The target is the DNA-binding domain-containing protein of a methylated-DNA-[protein]-cysteine S-methyltransferase from Actinomycetes, and the binder is an antibody Fv.

Target: MTPEEYVEEVLTLVERIPAGRVMTYGAIADYLADRSGRASARLVGGIMARHGSGVPWHRVVGAGGRLPPGHEAEAATRLIGEGARLNGLKVDMKISSWYPSP

Starting design: VH: QVQLVQSGAEVKKPGASVKVSCKASGYTFTSRVMNWVRQAPGQGLEWMGNITPKYDETNYNEKFKNRVTMTRDTSTSTVYMELSSLRSEDTAVYYCARLDKITFGYWGQGTLVTVSS VL: DIVMTQSPDSLAVSLGERATINCKSSQSLSSALGPYNSLTWYQQKPGQPPKLLIYWASRRASGVPDRFSGSGSGTDFTLTISSLQAEDVAVYYCQNLIVFSTTFGGGTKVEIK

Backbone model:
């Protein structure tokens, strides 16, 4: 899988995240690991920061539900309006996390 | 089929405002970011800004931020670009363009705005 | 802001010959954290909106003939038309799109010699 193909797979997966639900960078990396040969949460974070504006980027969070850096207020507003549960400035991952079906 | 249909040509005097519409069809209007790009006669393409219709959130090119307003009406699947305090150098064709992940895959037909005294 | 500089401003090429258009960015489009080559090419014919041609520097959009190819990385990118056809007379624009902003090159007009 080329780097460009990996970016498109990440963005396509992000488009599948339901309103009010989130995935972590690590969960996205793990889901794509077998097909891509990549497993880096940091790489997924870089992809979202550089190329994520055309997808539901607010639904992709850091470990522990950390909101996207530099866009925390916008992400929180969107997520609350979609029915996600937040504890302060972090998403409640027990309630709001999502994983694709096998 | 995705279509972006823009309002008709406009002639304005300096100091006036213009509001251009872009009606979207063939997709879920609130699922995609809409961009505005202008092109002065014989010149290149200039990005003006965008709007995320689901959330009514905008990002403006710094050059235009004090004169441009982008809005939408979700009931009519329409975005609007309003440019105020018009000058002769604002004479251009104005395009809406839909962001498809990382490209502008669909463009409106363009709206000519002429600013003359 | 990233400045995109195209060259030449115009070129004339005989039918069936190769046309080569260059685009240079003021900053590398490469990133240590992500793929580089976030460069897109558009074709614009008179009186028409731009049409997507190439993305990721080298990938043809759906329906684009294989005589169009893109190459390059970092700061230097090339659009090549291997055998110019009459319908390829247009202005070609490169674009860089990074989150929440975008810039276009100045355009390259291609004519038949």
């Amino acid at each position: 899988m080329t780097p460009e193909e990996y970016v498109e797979e990440v963005l396509t997966l992000v488009e599948r995240i339901p309103a009010g639900r989130v995935m972590t960078y690590g969960a996205i990396a793990d889901y794509l690991a077998d097909r891509s040969g990549r497993a880096s949460a940091r790489l997924v974070g870089g992809i979202m920061a550089r190329h994520g504006s055309g997808v539901p980027w607010h639904r992709v969070v850091g470990a522990g539900g950390r909101l996207p850096p530099g866009h925390e207020a916008e992400a929180a507003t969107r997520l609350i309006g979609e029915g996600a549960r937040l504890n302060g400035l972090k998403v409640d991952m027990k309630i709001s996390s999502w994983y694709p079906s096998p | 089929q995705v279509q972006l249909v823009q309002s008709g040509a406009e002639v304005k005097k300096p100091g006036a405002s213009v509001k251009v519409s872009c009606k979207a069809s063939g997709y879920t209007f609130t699922s995609r970011v809409m961009n505005w790009v202008r092109q002065a006669p014989g010149q290149g393409l200039e990005w003006m800004g965008n709007i995320t219709p689901k959330y009514d959130e905008t990002n403006y090119n710094e050059k235009f931020k004090n004169r441009v307003t982008m809005t939408r009406d979700t009931s009519t699947s329409t975005v609007y670009m309003e440019l105020s305090s018009l000058r002769s150098e604002d004479t251009a064709v104005y395009y809406c363009a839909r962001l498809d992940k990382i490209t502008f895959g669909y463009w409106g037909q363009g709206t000519l705005v002429t600013v003359s005294s | 802001d990233i400045v995109m500089t195209q060259s030449p401003d115009s070129l004339a090429v005989s039918l069936g010959e190769r046309a080569t258009i260059n685009c240079k960015s003021s900053q590398s489009l490469s990133s240590a954290l992500g793929p580089y080559n976030s460069l897109t090419w558009y074709q614009q014919k008179p009186g028409q909106p731009p049409k997507l041609l190439i993305y990721w520097a080298s990938r043809r959009a759906s329906g684009v003939p294989d005589r169009f190819s893109g190459s390059g990385s970092g700061t230097d990118f090339t659009l090549t038309i291997s055998s110019l056809q009459a319908e390829d007379v247009a202005v070609y624009y490169c674009q860089n799109l990074i989150v929440f902003s975008t810039t276009f090159g100045g355009g390259t007009k291609v004519e038949i010699k």

Numbering runs sequentially along each chain. Every complex here is a computed model, and every binding outcome is a prediction drawn from it.

The light chain lies against the target's N-terminal helix and the stretch from Arg42 to Ser53, with several residues gathered around Arg50. The heavy chain forms salt bridges with target Glu15, Arg78 and Glu82. This design is the first running best.

## Trial 1

Heavy-chain arginine 32, salt-bridged to target Glu15, goes to asparagine, and light-chain proline 35, resting on target Pro3, to tryptophan. Predicted annotation for the pair: strongly affinity-reducing. No reliable binding arrangement emerges. Lost charge, added bulk or both could be responsible.

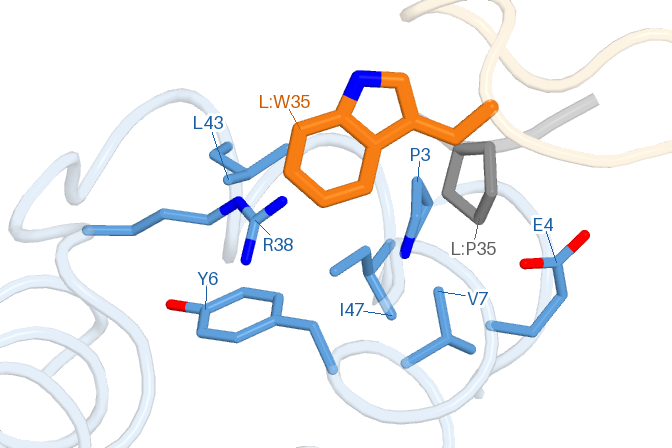
Light-chain proline 35 (gray) to tryptophan (orange), with target residues including Pro3, Glu4 and Val7 in blue. Only one of the repeated predictions is pictured each time, with dashes for its possible hydrogen bonds; some don't hold up in repeat predictions, and the text doesn't count them.

## Trial 2

The mutation is light-chain isoleucine 98, which lies against target Arg50, to glutamate. Should the binder carry it, its affinity is predicted to fall. Glutamate only grazes Arg50 and Ser53, and light-chain Val99 loses its backbone hydrogen bond to Arg50. Nonpolar packing seems to suit this spot better than an opposite charge.

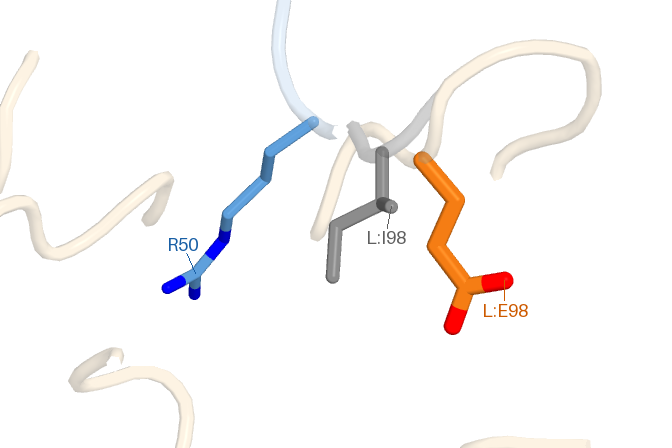
Light-chain isoleucine 98 to glutamate, beside target Arg50.

## Trial 3

Heavy-chain tyrosine 55 goes to asparagine. The tyrosine packs against target His58 and Arg78 and hydrogen-bonds to His58 and Glu82. After this mutation, the model shows a large loss in affinity relative to the running best. The complex becomes uncertain, probably because asparagine lacks both the ring's surface and its reach.

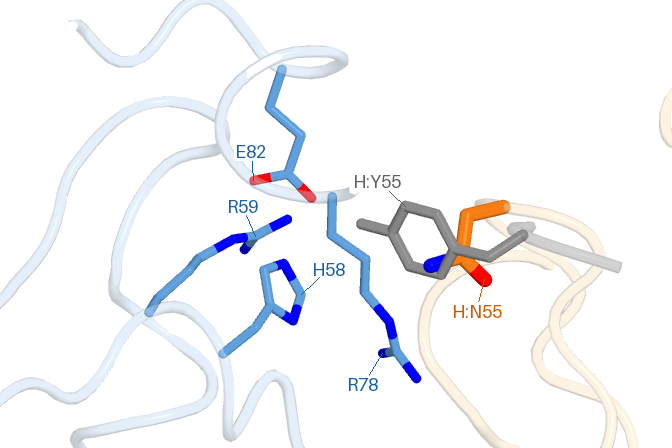
Heavy-chain tyrosine 55 to asparagine, among target His58, Arg59, Arg78 and Glu82.

## Trial 4

Heavy-chain leucine 99, against target Gly54, goes to proline, and light-chain serine 31, against target Arg50, to threonine. Think of the pair as a major predicted downgrade to binding. The model finds no dependable placement. Proline may distort CDR-H3, though threonine's share is unknown.

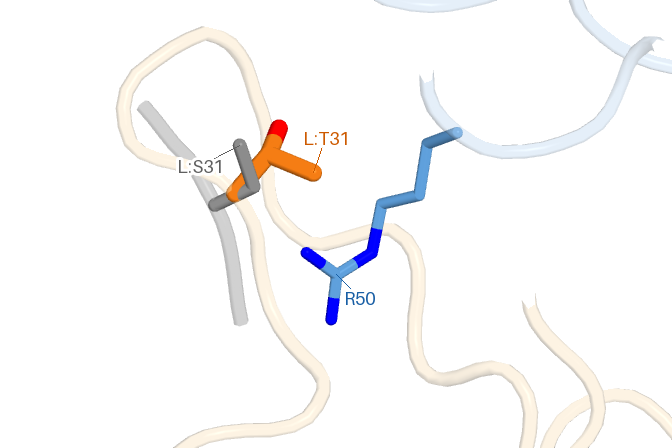
Light-chain serine 31 to threonine, beside target Arg50.

## Trial 5

This trial changes heavy-chain arginine 32, the partner of target Glu15, to glycine, and heavy-chain threonine 52, at the fringe of target Arg78, to valine. Computed annotation: affinity-reducing. Glycine makes no lasting contact and valine stays peripheral. The missing salt bridge is the likelier cause, and new contacts from light-chain Tyr36 apparently do not compensate.

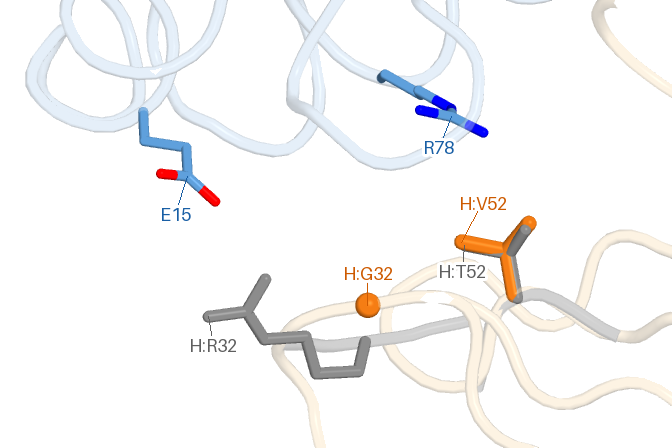
Heavy-chain arginine 32 to glycine and threonine 52 to valine, with target Glu15 and Arg78.

## Trial 6

Heavy-chain leucine 99 goes to tyrosine, and light-chain leucine 29 to asparagine. The first meets target Gly54, and the second makes a backbone hydrogen bond to target Arg50. With both, affinity is expected to drop. The backbone bond survives and tyrosine hydrogen-bonds to target Ser53, but light-chain Phe100 comes off target Ser53 and Trp57. The larger ring may disturb that neighboring patch.

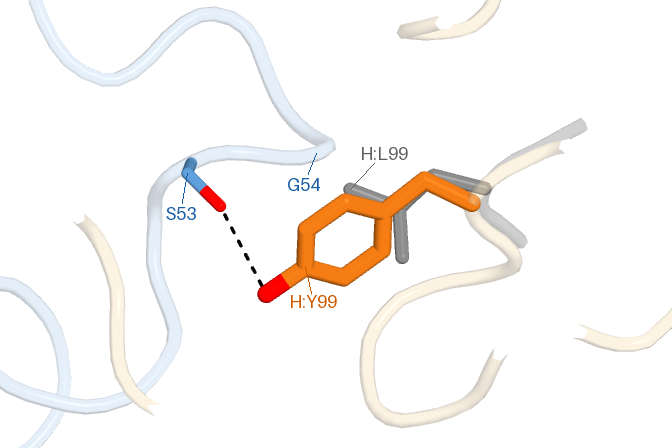
Heavy-chain leucine 99 to tyrosine, near target Ser53 and Gly54.

## Trial 7

Light-chain leucine 33, on target Arg42 and Gly46, goes to isoleucine, and light-chain isoleucine 98, on target Arg50, to threonine. The binder then shows a steep predicted loss against the running best. Ile33 shifts to target Leu43 and Ile47, while Thr98 hardly reaches Arg50. Light-chain Val99 loses its backbone bond and Phe100 part of its packing. The echo of trial 2 suggests that Ile98 braces CDR-L3.

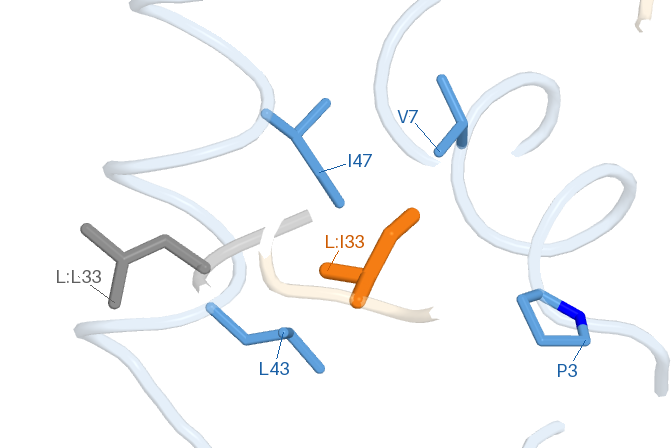
Light-chain leucine 33 to isoleucine near target Leu43 and Ile47, with the old binder laid onto the new pose.

## Trial 8

Heavy-chain glutamate 57, salt-bridged to target Arg78, goes to tryptophan, and light-chain isoleucine 98, on target Arg50, again to glutamate. The model marks this as a severe downgrade to binding, and no trustworthy complex forms. Glu98 alone costs less, so tryptophan probably adds harm, perhaps by crowding a polar site.

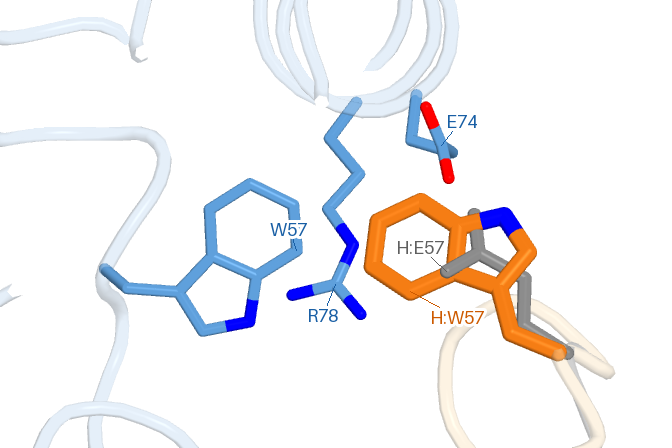
Heavy-chain glutamate 57 to tryptophan near target Glu74 and Arg78, with the variant laid onto the earlier design's pose.

## Trial 9

Heavy-chain glutamate 57, paired with target Arg78, goes to proline, and light-chain framework tyrosine 55, which brushes target Glu8, to lysine. Predicted annotation: affinity-neutral. Proline only skims target Glu74 and Arg78, while lysine forms a salt bridge with Glu8. One bridge may offset the other, or neither may matter much. The starting design remains the running best.

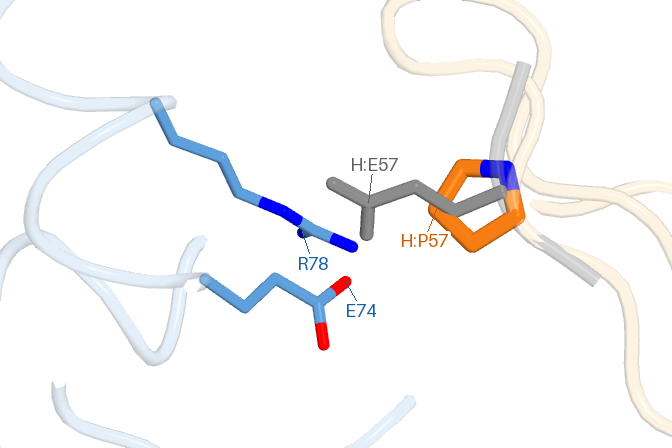
Heavy-chain glutamate 57 to proline, beside target Glu74 and Arg78.

## Trial 10

Light-chain leucine 33, against target Arg42 and Gly46, goes to phenylalanine. Should the binder carry this mutation, its computed affinity holds steady. The ring keeps both contacts and adds target Leu43, so this helix face appears to accept extra bulk without rewarding it. The mutation is not kept.

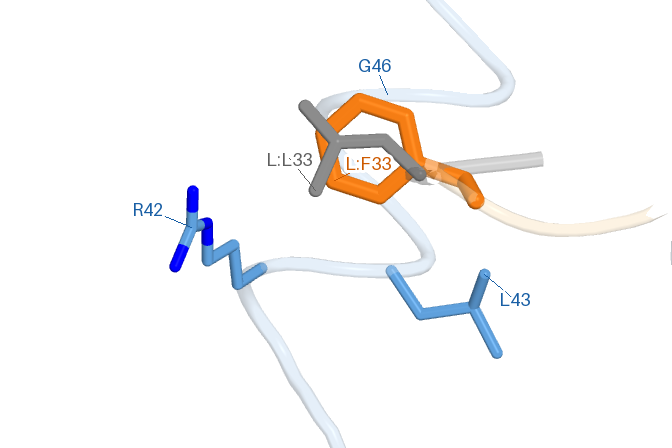
Light-chain leucine 33 to phenylalanine, against target Arg42, Leu43 and Gly46.

## Trial 11

Heavy-chain leucine 99, on target Gly54, goes to threonine, and light-chain serine 30, just within reach of target Arg50, to aspartate. The modelled result is a loss in affinity relative to the running best. Asp30 gains a backbone hydrogen bond to Arg50, but Thr99 scarcely meets Gly54. Leucine may simply fit best here, although none of its replacements is tested alone.

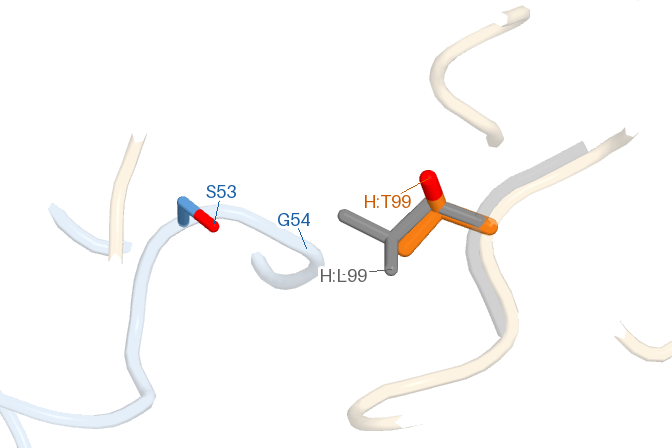
Heavy-chain leucine 99 to threonine, near target Ser53 and Gly54.

## Trial 12

Heavy-chain tyrosine 55, engaging target His58, Arg78 and Glu82, goes to leucine. Light-chain phenylalanine 100, on target Ser53, Trp57 and His71, goes to tryptophan. Think of these as a large expected downgrade to binding. The model cannot settle on a complex. Given trial 3, losing the tyrosine could suffice, leaving tryptophan's effect unresolved.

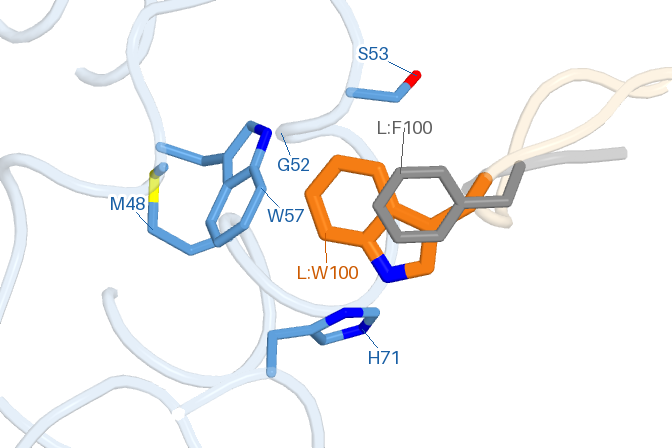
Light-chain phenylalanine 100 to tryptophan, near target Ser53, Trp57 and His71.

## Trial 13

Heavy-chain lysine 101 goes to histidine. The lysine lies along target Leu11 and Thr12 and forms a salt bridge with Glu15. Predicted annotation: affinity-enhancing. Histidine hydrogen-bonds to both target Glu8 and Glu15 while packing against Leu11 and Glu15. A compact ring that links these helix residues plausibly fits better than a flexible charged chain. This becomes the running best.

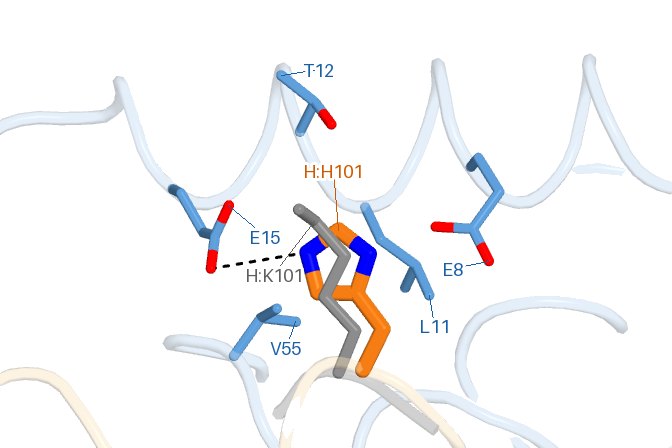
Heavy-chain lysine 101 to histidine, facing target Glu8, Leu11, Thr12 and Glu15.

## Trial 14

Heavy-chain tyrosine 55, bonded to target His58 and Glu82, goes to threonine. Light-chain valine 99, touching target Ala49 and Arg50, goes to glutamate. With both, affinity is predicted to fall sharply. Glu99 keeps the backbone bond to Arg50 and adds one to target Ser53, but Thr55 retains only a faint contact with target Arg78. The missing tyrosine is again the main suspect.

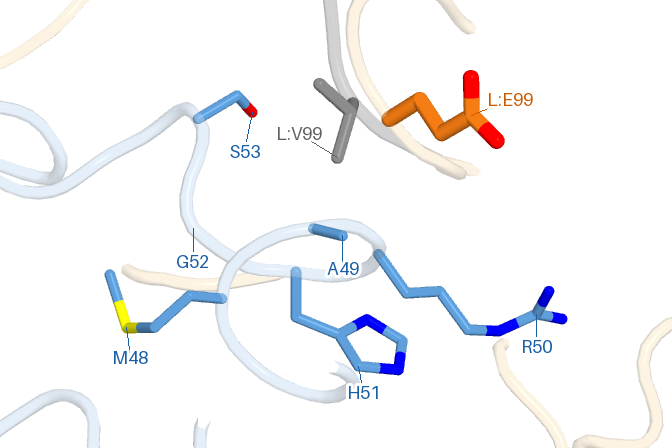
Light-chain valine 99 to glutamate, beside target Ala49, Arg50 and Ser53.

## Trial 15

Light-chain arginine 59, hydrogen-bonded to target Thr2 in the running best, goes to tyrosine. After this mutation, the binder shows a large computed loss in affinity. Tyrosine still bonds to Thr2 and also packs against target Glu4, so the contacts do not readily explain it. Arginine's far-reaching positive charge may matter beside target Glu4 and Glu5.

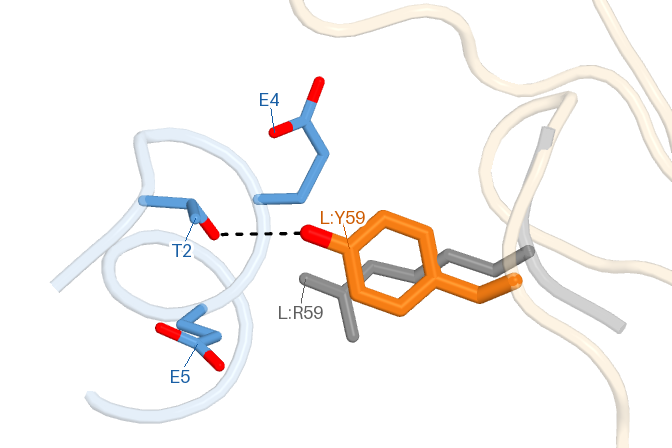
Light-chain arginine 59 to tyrosine, near target Thr2, Glu4 and Glu5.

## Trial 16

Heavy-chain glutamate 57, salt-bridged to target Arg78, goes to serine, and light-chain proline 35, on target Pro3, to glycine. Think of the pair as a predicted upgrade to binding. Serine hydrogen-bonds to both target Glu74 and Arg78. Glycine makes little contact, but neighboring light-chain Tyr36 gains a hydrogen bond to target His51. A neutral hydroxyl may suit the mixed charges, or glycine may relax CDR-L1. Both mutations enter the running best.

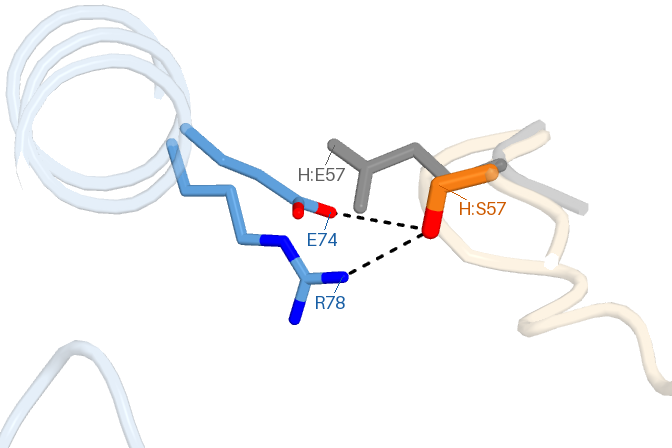
Heavy-chain glutamate 57 to serine, beside target Glu74 and Arg78.

## Trial 17

Heavy-chain serine 57, bonded to target Glu74 and Arg78, goes to leucine. Light-chain arginine 59, now engaging target Thr2 and Glu4, goes to lysine. Modelled annotation: affinity-reducing. Leucine leans on Glu74 without hydrogen bonds, and lysine holds no stable contact. Either loss could matter, and positive charge alone seems insufficient to keep arginine's contacts.

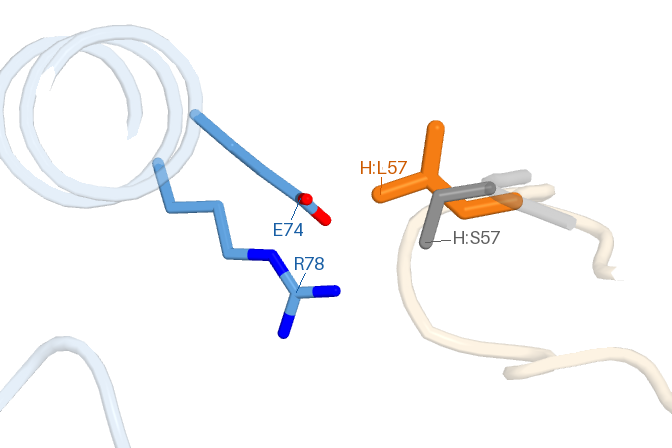
Heavy-chain serine 57 to leucine, beside target Glu74 and Arg78.

## Trial 18

Heavy-chain serine 31, with no regular target contact, goes to threonine, and light-chain valine 99 to glycine. The valine now packs against target Arg50 and makes backbone hydrogen bonds to Arg50 and Ser53. Should the binder carry both, its affinity is predicted to rise. Glycine preserves both bonds, and threonine lightly touches target Gly54. The valine side chain appears dispensable, but the contacts do not reveal which mutation supplies the gain. Both are carried forward.

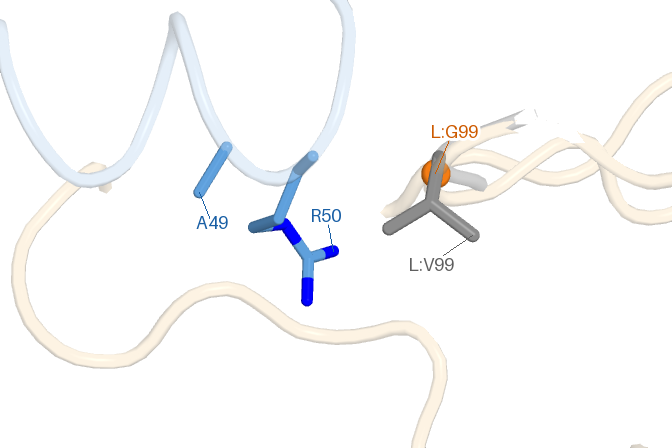
Light-chain valine 99 to glycine, beside target Ala49 and Arg50.

## The final design

The best design overall comes from trial 18: VH: QVQLVQSGAEVKKPGASVKVSCKASGYTFTTRVMNWVRQAPGQGLEWMGNITPKYDSTNYNEKFKNRVTMTRDTSTSTVYMELSSLRSEDTAVYYCARLDHITFGYWGQGTLVTVSS VL: DIVMTQSPDSLAVSLGERATINCKSSQSLSSALGGYNSLTWYQQKPGQPPKLLIYWASRRASGVPDRFSGSGSGTDFTLTISSLQAEDVAVYYCQNLIGFSTTFGGGTKVEIK

It differs from the start by heavy-chain Thr31, Ser57 and His101 and light-chain Gly35 and Gly99. Its predicted binding is far better, and its interface is modelled with confidence.

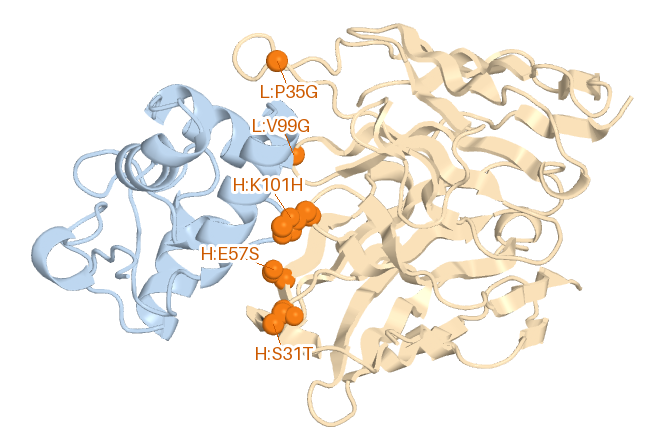
The whole final complex, with the target pale blue, the binder pale orange and side chains that differ from the start as orange spheres.

Along the target's acidic first helix, the predictions favor histidine at heavy-chain 101, spanning Glu8 and Glu15, and arginine at light-chain 59 and, less certainly, heavy-chain 32. Light-chain Tyr36 and Trp56 cover target Glu4, Val7 and His51, though neither is varied. At target His58, Arg78 and Glu82 they favor tyrosine at heavy-chain 55, with a small polar residue at heavy-chain 57 between Glu74 and Arg78.

Around target Arg50 to Gly54, they favor nonpolar packing from light-chain Ile98 and Phe100 and heavy-chain Leu99, plus backbone hydrogen bonds from light-chain 29 and 99. Glycine serves at light-chain 35 and 99, though each is tested only alongside another mutation. The predictions argue against replacing heavy-chain Tyr55 or light-chain Arg59, making light-chain 98 polar, or putting bulky nonpolar groups at heavy-chain 57.